# Minibinder mutations at the exposed strands of a pilus biosynthesis protein

The target was a betaproteobacterial protein of the toxin co-regulated pilus biosynthesis Q family, possibly a single domain of it.

Target sequence: MLQLVPGKGRISAALRDYAKANGWELAWEMERDFPIDYPATFSGTFLEVMEQVAKSLQNTDTPIRIKVYEANKVIRVIHATR

Its site consisted of strands, neighbouring loops and adjacent helices. The binder was a 72-residue miniprotein.

Starting design: SANYNSENFEVPKGGSDALFDEMNEIHARLKELGDPESLRVAARMVGAYARLRTDAEKAAFLRRMRAFLAAQ

In the starting model, a short binder strand paired with the backbone of target Ile66 and Val68, while two binder helices covered the surface around target Ala27, Tyr69 and Val74. All structures and binding effects described here were computed, not measured. Each mutant was compared with the working design, the best one up to that point.

## Helix 1 and the flanking loops

Mutating binder phenylalanine 20 to tyrosine and arginine 53 to histidine was predicted to impair binding severely. Phe20 had lain against target Ala27, Glu29, Tyr69, Val74 and Arg76, whereas Arg53 only grazed target Glu31. The mutant could not be placed reliably on the target. An added hydroxyl may have fitted poorly at position 20, but the mutations were not tested separately.

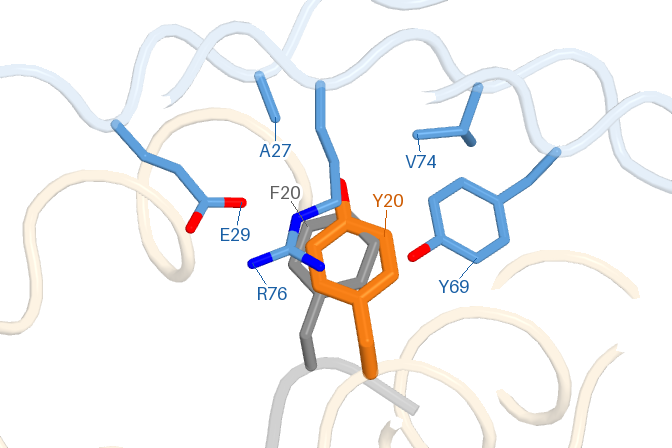
Phenylalanine 20 to tyrosine, with the old side chain in gray, the new one in orange, and target Ala27, Glu29, Tyr69, Val74 and Arg76 in blue. Throughout, dashed lines are the polar contacts of just the one model drawn; the description keeps to bonds found in a majority of the models.

With asparagine 5 changed to threonine and asparagine 24 to glutamine, the binder was expected to bind worse. Position 5 lost only a marginal contact. Gln24 still met target Tyr69 and bonded to target Asn72 through its own backbone, but lacked the side-chain hydrogen bond of Asn24. Binder His27 also lost packing against target Asn72 and Val74, suggesting that the longer amide loosened this patch.

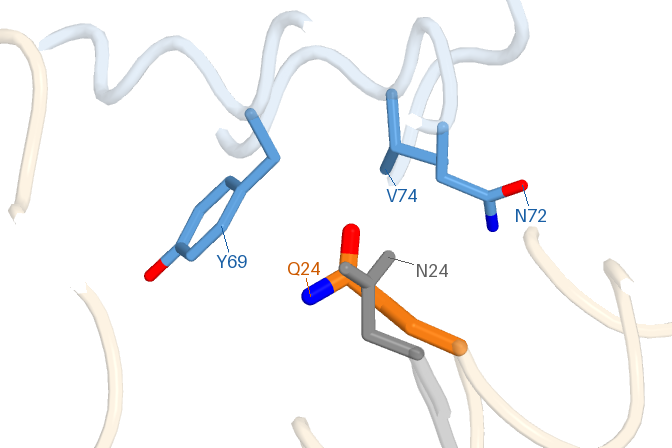
Asparagine 24 to glutamine beside target Tyr69, Asn72 and Val74.

Binding was evaluated for proline 12 to valine, which gave a large predicted improvement. Pro12 had rested against target Val68 and Tyr69. Val12 lay against target Lys67 and Tyr69 and formed a backbone hydrogen bond with target Val68. Proline lacks an amide hydrogen, so valine probably extended the strand pairing by supplying one. This mutant became the working design.

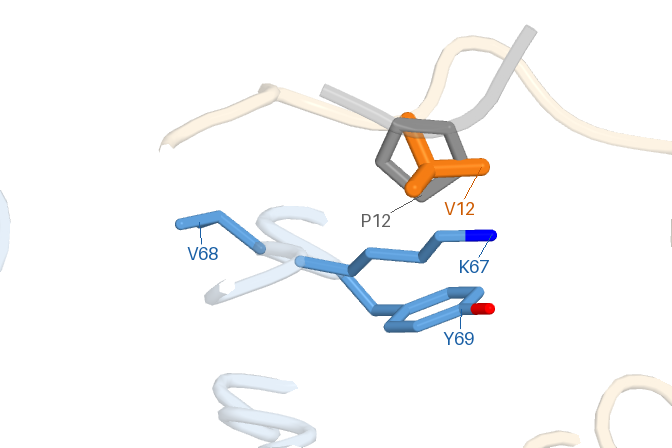
Proline 12 to valine beside target Lys67, Val68 and Tyr69.

Phenylalanine 20 to leucine, aspartate 21 to alanine and asparagine 24 to histidine together caused a probable severe impairment. No dependable complex was obtained. Binder Asp21 had contributed little contact, but the other mutations replaced a broadly packed ring and a hydrogen-bond partner of target Asn72. Either could have been responsible.

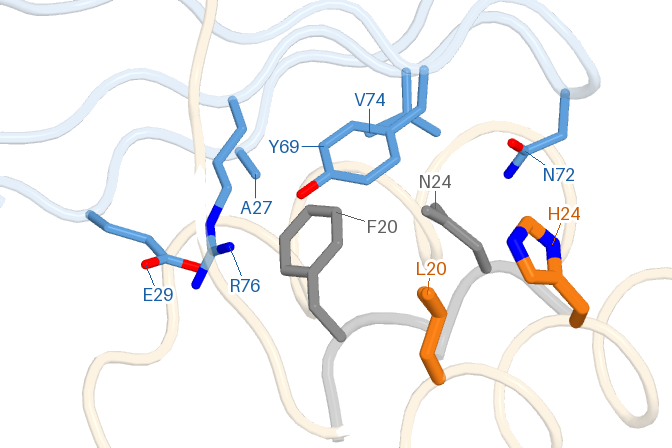
Phenylalanine 20 to leucine and asparagine 24 to histidine, overlaid on the earlier pose near target Ala27, Tyr69, Asn72, Val74 and Arg76.

## The paired strand and surrounding contacts

As for glutamate 10 to phenylalanine, modelled binding was far worse. This strand position kept its backbone bonds with target Ile66 and Val68, and the ring settled against target Arg65. Binder Asn8 lost its hydrogen bond to the backbone of target Ile64. These contacts did not explain so large a drop, although a bulky nonpolar ring may have been ill suited to the charged surroundings.

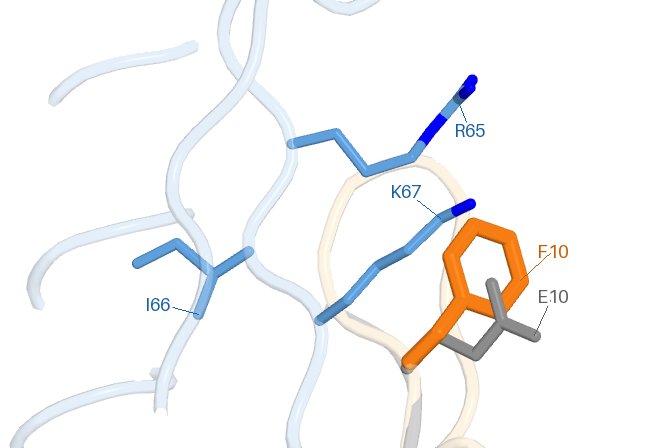
Glutamate 10 to phenylalanine beside target Arg65, Ile66 and Lys67.

Glutamate 10 to glutamine, combined with asparagine 24 to tyrosine, neither helped nor hurt predicted binding. Gln10 preserved the strand pairing. Tyr24 extended that position's packing to target Val74 and bonded to the backbone of target Asn72, but the earlier bonds of binder Asn24 and His27 to Asn72 disappeared. Gains and losses may have cancelled, and the mutant was not retained.

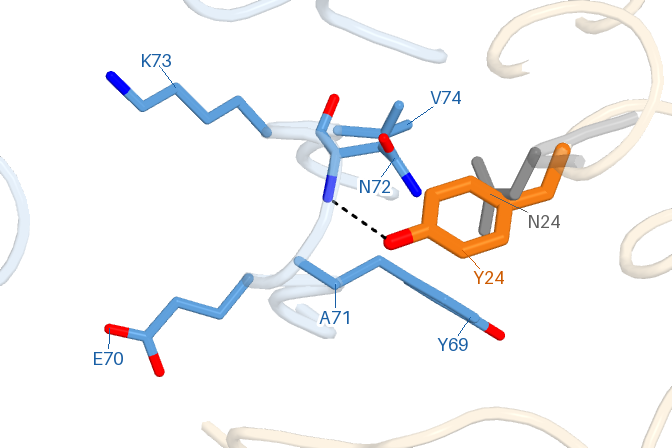
Asparagine 24 to tyrosine beside target Tyr69, Ala71, Asn72 and Val74.

Alanine 2 to leucine with aspartate 21 to lysine was a probable major setback, and no reliable pose emerged. The original residues had only brushed target Glu51 and Tyr69, respectively, so lost contacts offered no explanation. Lys21 might have been repelled by nearby positive charges on the target, but its effect was not isolated.

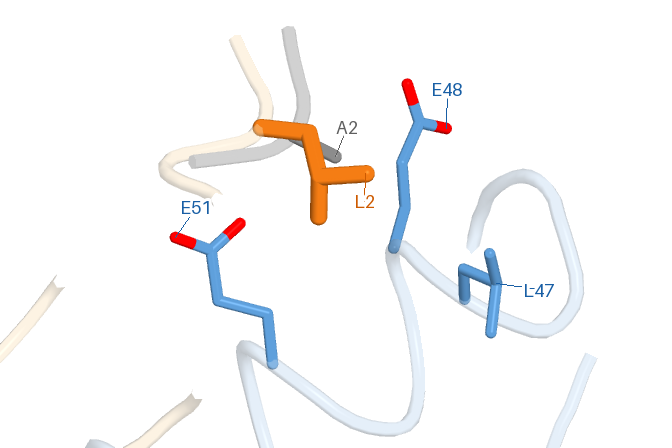
Alanine 2 to leucine near target Leu47, Glu48 and Glu51.

Changing asparagine 8 to aspartate left the binder with weaker predicted binding. This loop position retained its backbone bond with target Ile66 and gained contact with target Ala54, but lost the hydrogen bond to the backbone of target Ile64. That bond had also vanished in the neutral Gln10/Tyr24 mutant, so the cost may have come from placing a charge against a partly nonpolar surface.

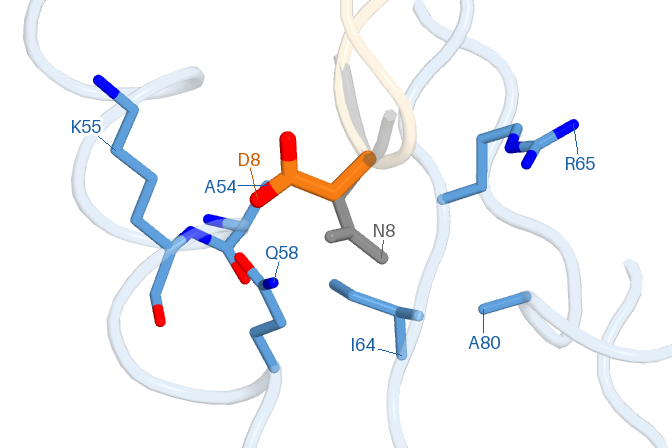
Asparagine 8 to aspartate near target Ala54, Gln58, Ile64 and Arg65.

## The N-terminus and the nonpolar patches

Binding was evaluated for asparagine 3 to tyrosine with alanine 50 to histidine, a pair predicted to hurt it greatly. Binder Asn3 had been peripheral, whereas Ala50 in helix 2 sat directly against target Ala27 and Trp28. The mutant lacked a credible docked position, possibly because histidine was too large for that close approach.

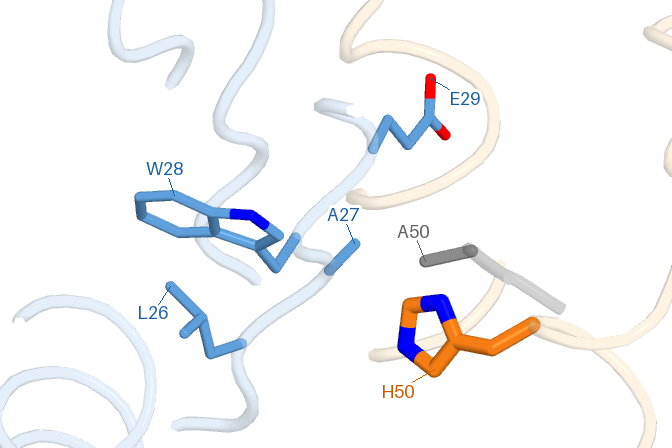
Alanine 50 to histidine, overlaid on the earlier pose near target Leu26, Ala27, Trp28 and Glu29.

Phenylalanine 9 to methionine, valine 12 to methionine and phenylalanine 20 to leucine amounted to a probable severe impairment. Binder Phe9 had covered a largely nonpolar patch of target Leu47, Met50, Glu51, Ile66 and Val68. With both rings and the strand-favoring valine replaced, the binder had no trustworthy pose. Hydrophobicity alone apparently did not suffice, though no single mutation could be blamed.

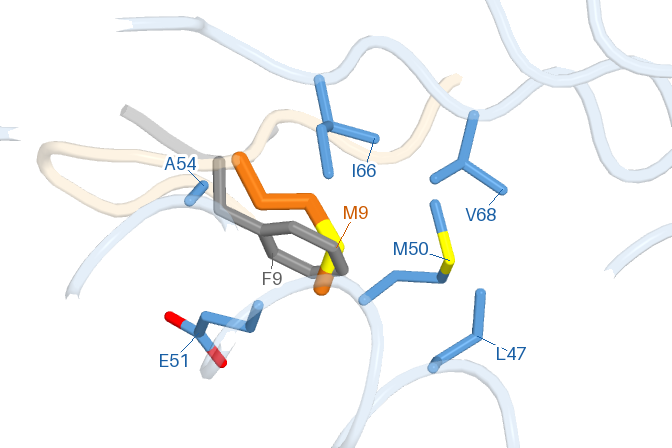
Phenylalanine 9 to methionine among target Leu47, Met50, Glu51, Ile66 and Val68.

As for serine 1 to glutamine, the binder was expected to bind about as well as before. Ser1 had no persistent target contact, and Gln1 only skimmed target Glu48, consistent with a loosely held terminus. The working design was unchanged.

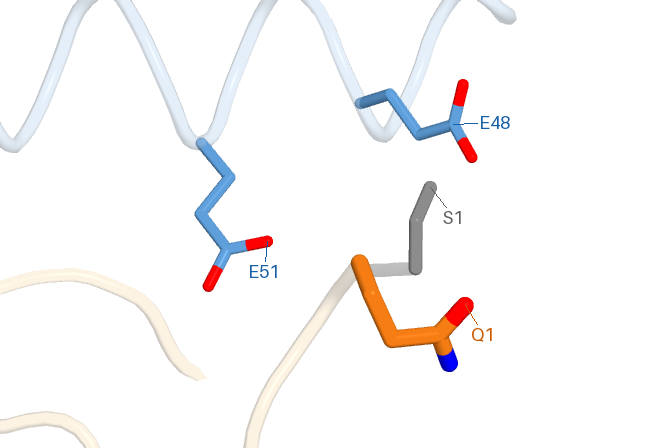
Serine 1 to glutamine near target Glu48 and Glu51.

## The surface around target Tyr69 and its charged rim

Valine 11 to arginine, asparagine 24 to tyrosine and alanine 50 to glycine together helped predicted binding. Val11 had scarcely reached target Val68 and Glu70, whereas Arg11 formed a salt bridge with Glu70. Tyr24 lay across target Tyr69, Asn72 and Val74 and hydrogen-bonded to both the backbone and side chain of Asn72. Gly50 made lighter contact than alanine, while binder Val46 gained contact with target Leu26. The salt bridge was a plausible contributor, but credit could not be divided. All three mutations entered the working design.

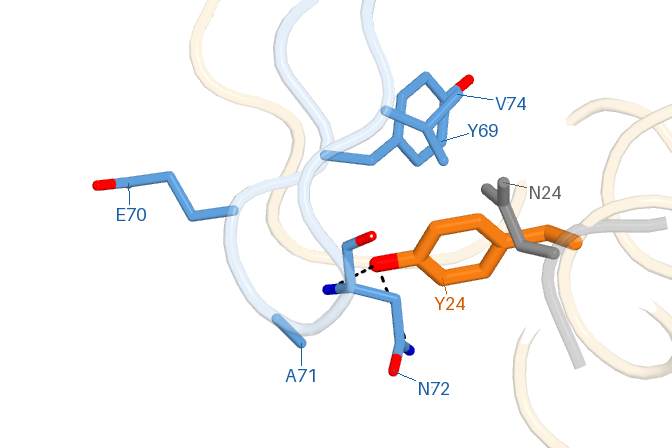
Asparagine 24 to tyrosine beside target Tyr69, Glu70, Asn72 and Val74.

Phenylalanine 20 to serine was a probable large impairment. Ser20 hydrogen-bonded to target Arg76, but the ring's packing against target Tyr69 and Arg76 was gone and the binder shifted. This single mutation suggested that a polar bond could not replace the broad aromatic surface, in keeping with the poor results of the Leu20 mutants.

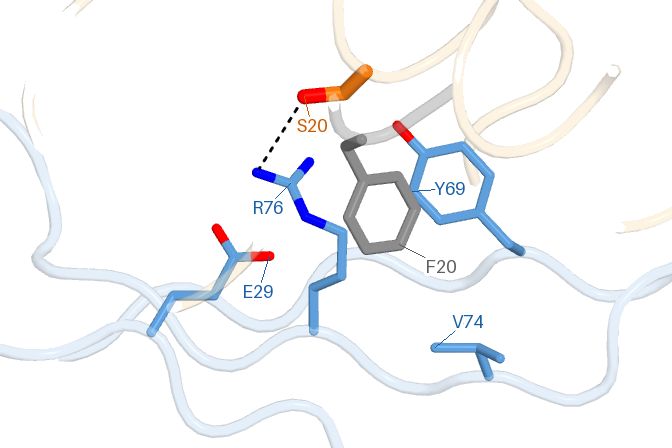
Phenylalanine 20 to serine near target Glu29, Tyr69, Val74 and Arg76.

With glutamate 10 changed to glutamine and serine 16 to glutamate, modelled binding improved. Gln10 kept the strand pairing but gave up a salt bridge that Glu10 had made with target Arg65 in the working design. Position 16, previously without a lasting contact, gained a salt bridge with target Lys67, and binder Asp17 gained packing against target Arg76. Negative charge may have been better placed in this loop than on the strand. Both mutations were carried forward.

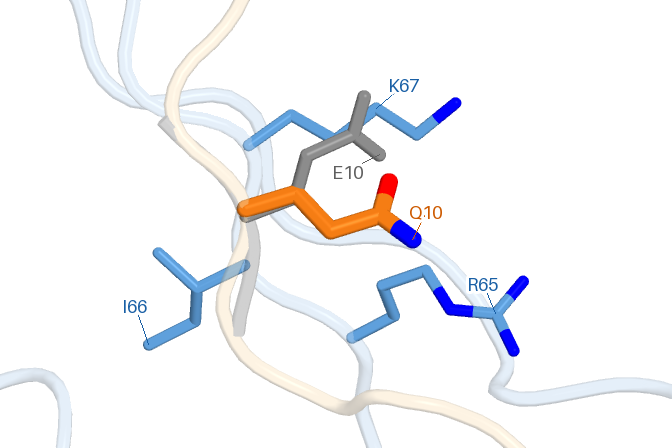
Glutamate 10 to glutamine beside target Arg65, Ile66 and Lys67.

Binding was evaluated for tyrosine 4 to phenylalanine, glutamate 7 to proline and histidine 27 to lysine, which together were predicted to weaken it sharply. Position 4 remained unengaged, Pro7 kept the backbone bond to target Arg65, and Lys27 gained a salt bridge with target Glu25. However, the binder shifted, breaking the salt bridges from its Glu16 to target Lys67 and its Asp17 to target Arg76. Those losses probably outweighed the gain.

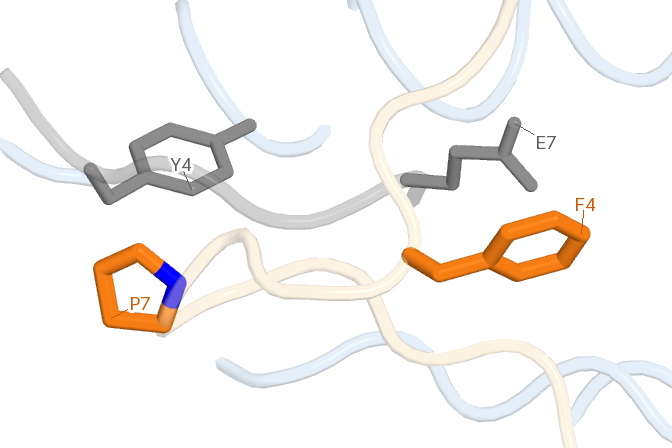
Tyrosine 4 to phenylalanine and glutamate 7 to proline, with the old binder overlaid on the new pose and no target residue close enough to draw.

Serine 6 to alanine, aspartate 17 to alanine and alanine 28 to leucine made for a probable impairment. Position 6 had no stable contact before or after. Ala17 could not form the salt bridge with target Arg76, and Leu28 touched target Asn72 more lightly than alanine had. The binder moved, and its Tyr24 lost hydrogen bonds to the backbone of target Tyr69 and Asn72. Either the missing charge or the added bulk could have displaced helix 1.

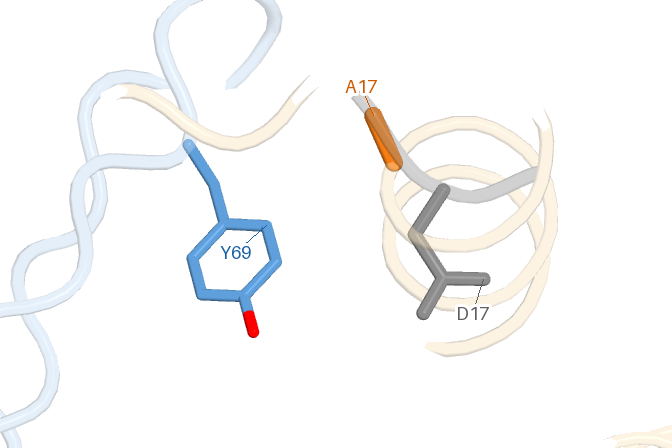
Aspartate 17 to alanine near target Tyr69, with the old binder overlaid on the new pose.

## The N-terminal loop

As for tyrosine 4 to methionine, predicted binding stayed about the same. Tyr4 had no consistent target contact in the working design, and Met4 merely grazed target Glu51. The mutation was not kept.

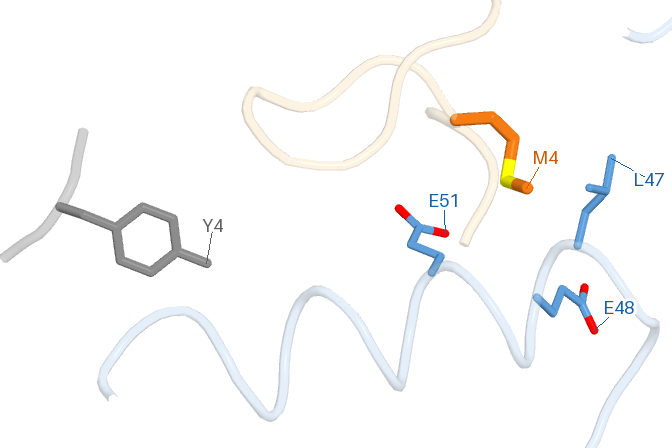
Tyrosine 4 to methionine near target Leu47, Glu48 and Glu51, with the old binder overlaid on the new pose.

## The interface as a whole

The best design carried Gln10, Arg11, Val12, Glu16, Tyr24 and Gly50. It was predicted to bind far better than the starting design, and its interface was modelled with confidence.

Final design: SANYNSENFQRVKGGEDALFDEMYEIHARLKELGDPESLRVAARMVGAYGRLRTDAEKAAFLRRMRAFLAAQ

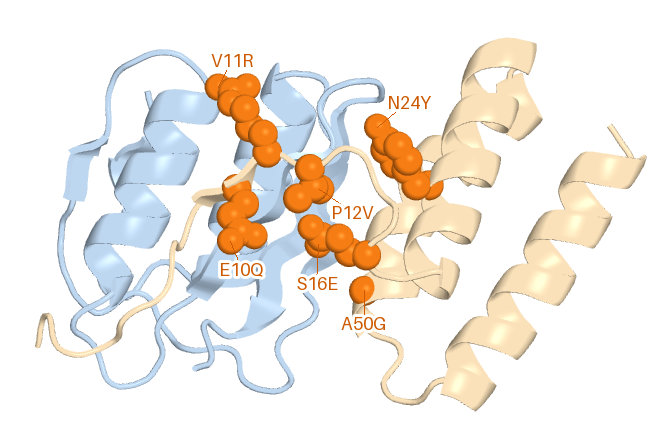
The final complex, with the target in pale blue, the binder in pale orange and side chains that differ from the start as orange spheres.

The predictions favored a binder strand paired with target Ile66 and Val68, extended at position 12 by a residue such as valine that can donate a backbone hydrogen bond. They favored keeping binder Phe9 against target Leu47 and Met50 and binder Phe20 against target Tyr69, Val74 and Arg76, with direct evidence strongest for Phe20. Binder Tyr24 suited the surface around target Asn72, though it was part of a gain only alongside Arg11 and Gly50.

At the rim, the favored design matched the target's charges, pairing binder Arg11 with target Glu70, Glu16 with Lys67, and Asp17 with Arg76. Position 10 accepted glutamate or glutamine, and position 50 a small residue. The predictions argued against proline at 12, serine at 20, phenylalanine at 10 and aspartate at 8, and less directly against leucine or tyrosine at 20 and bulk at 50. Single changes at positions 1 and 4 offered no predicted benefit.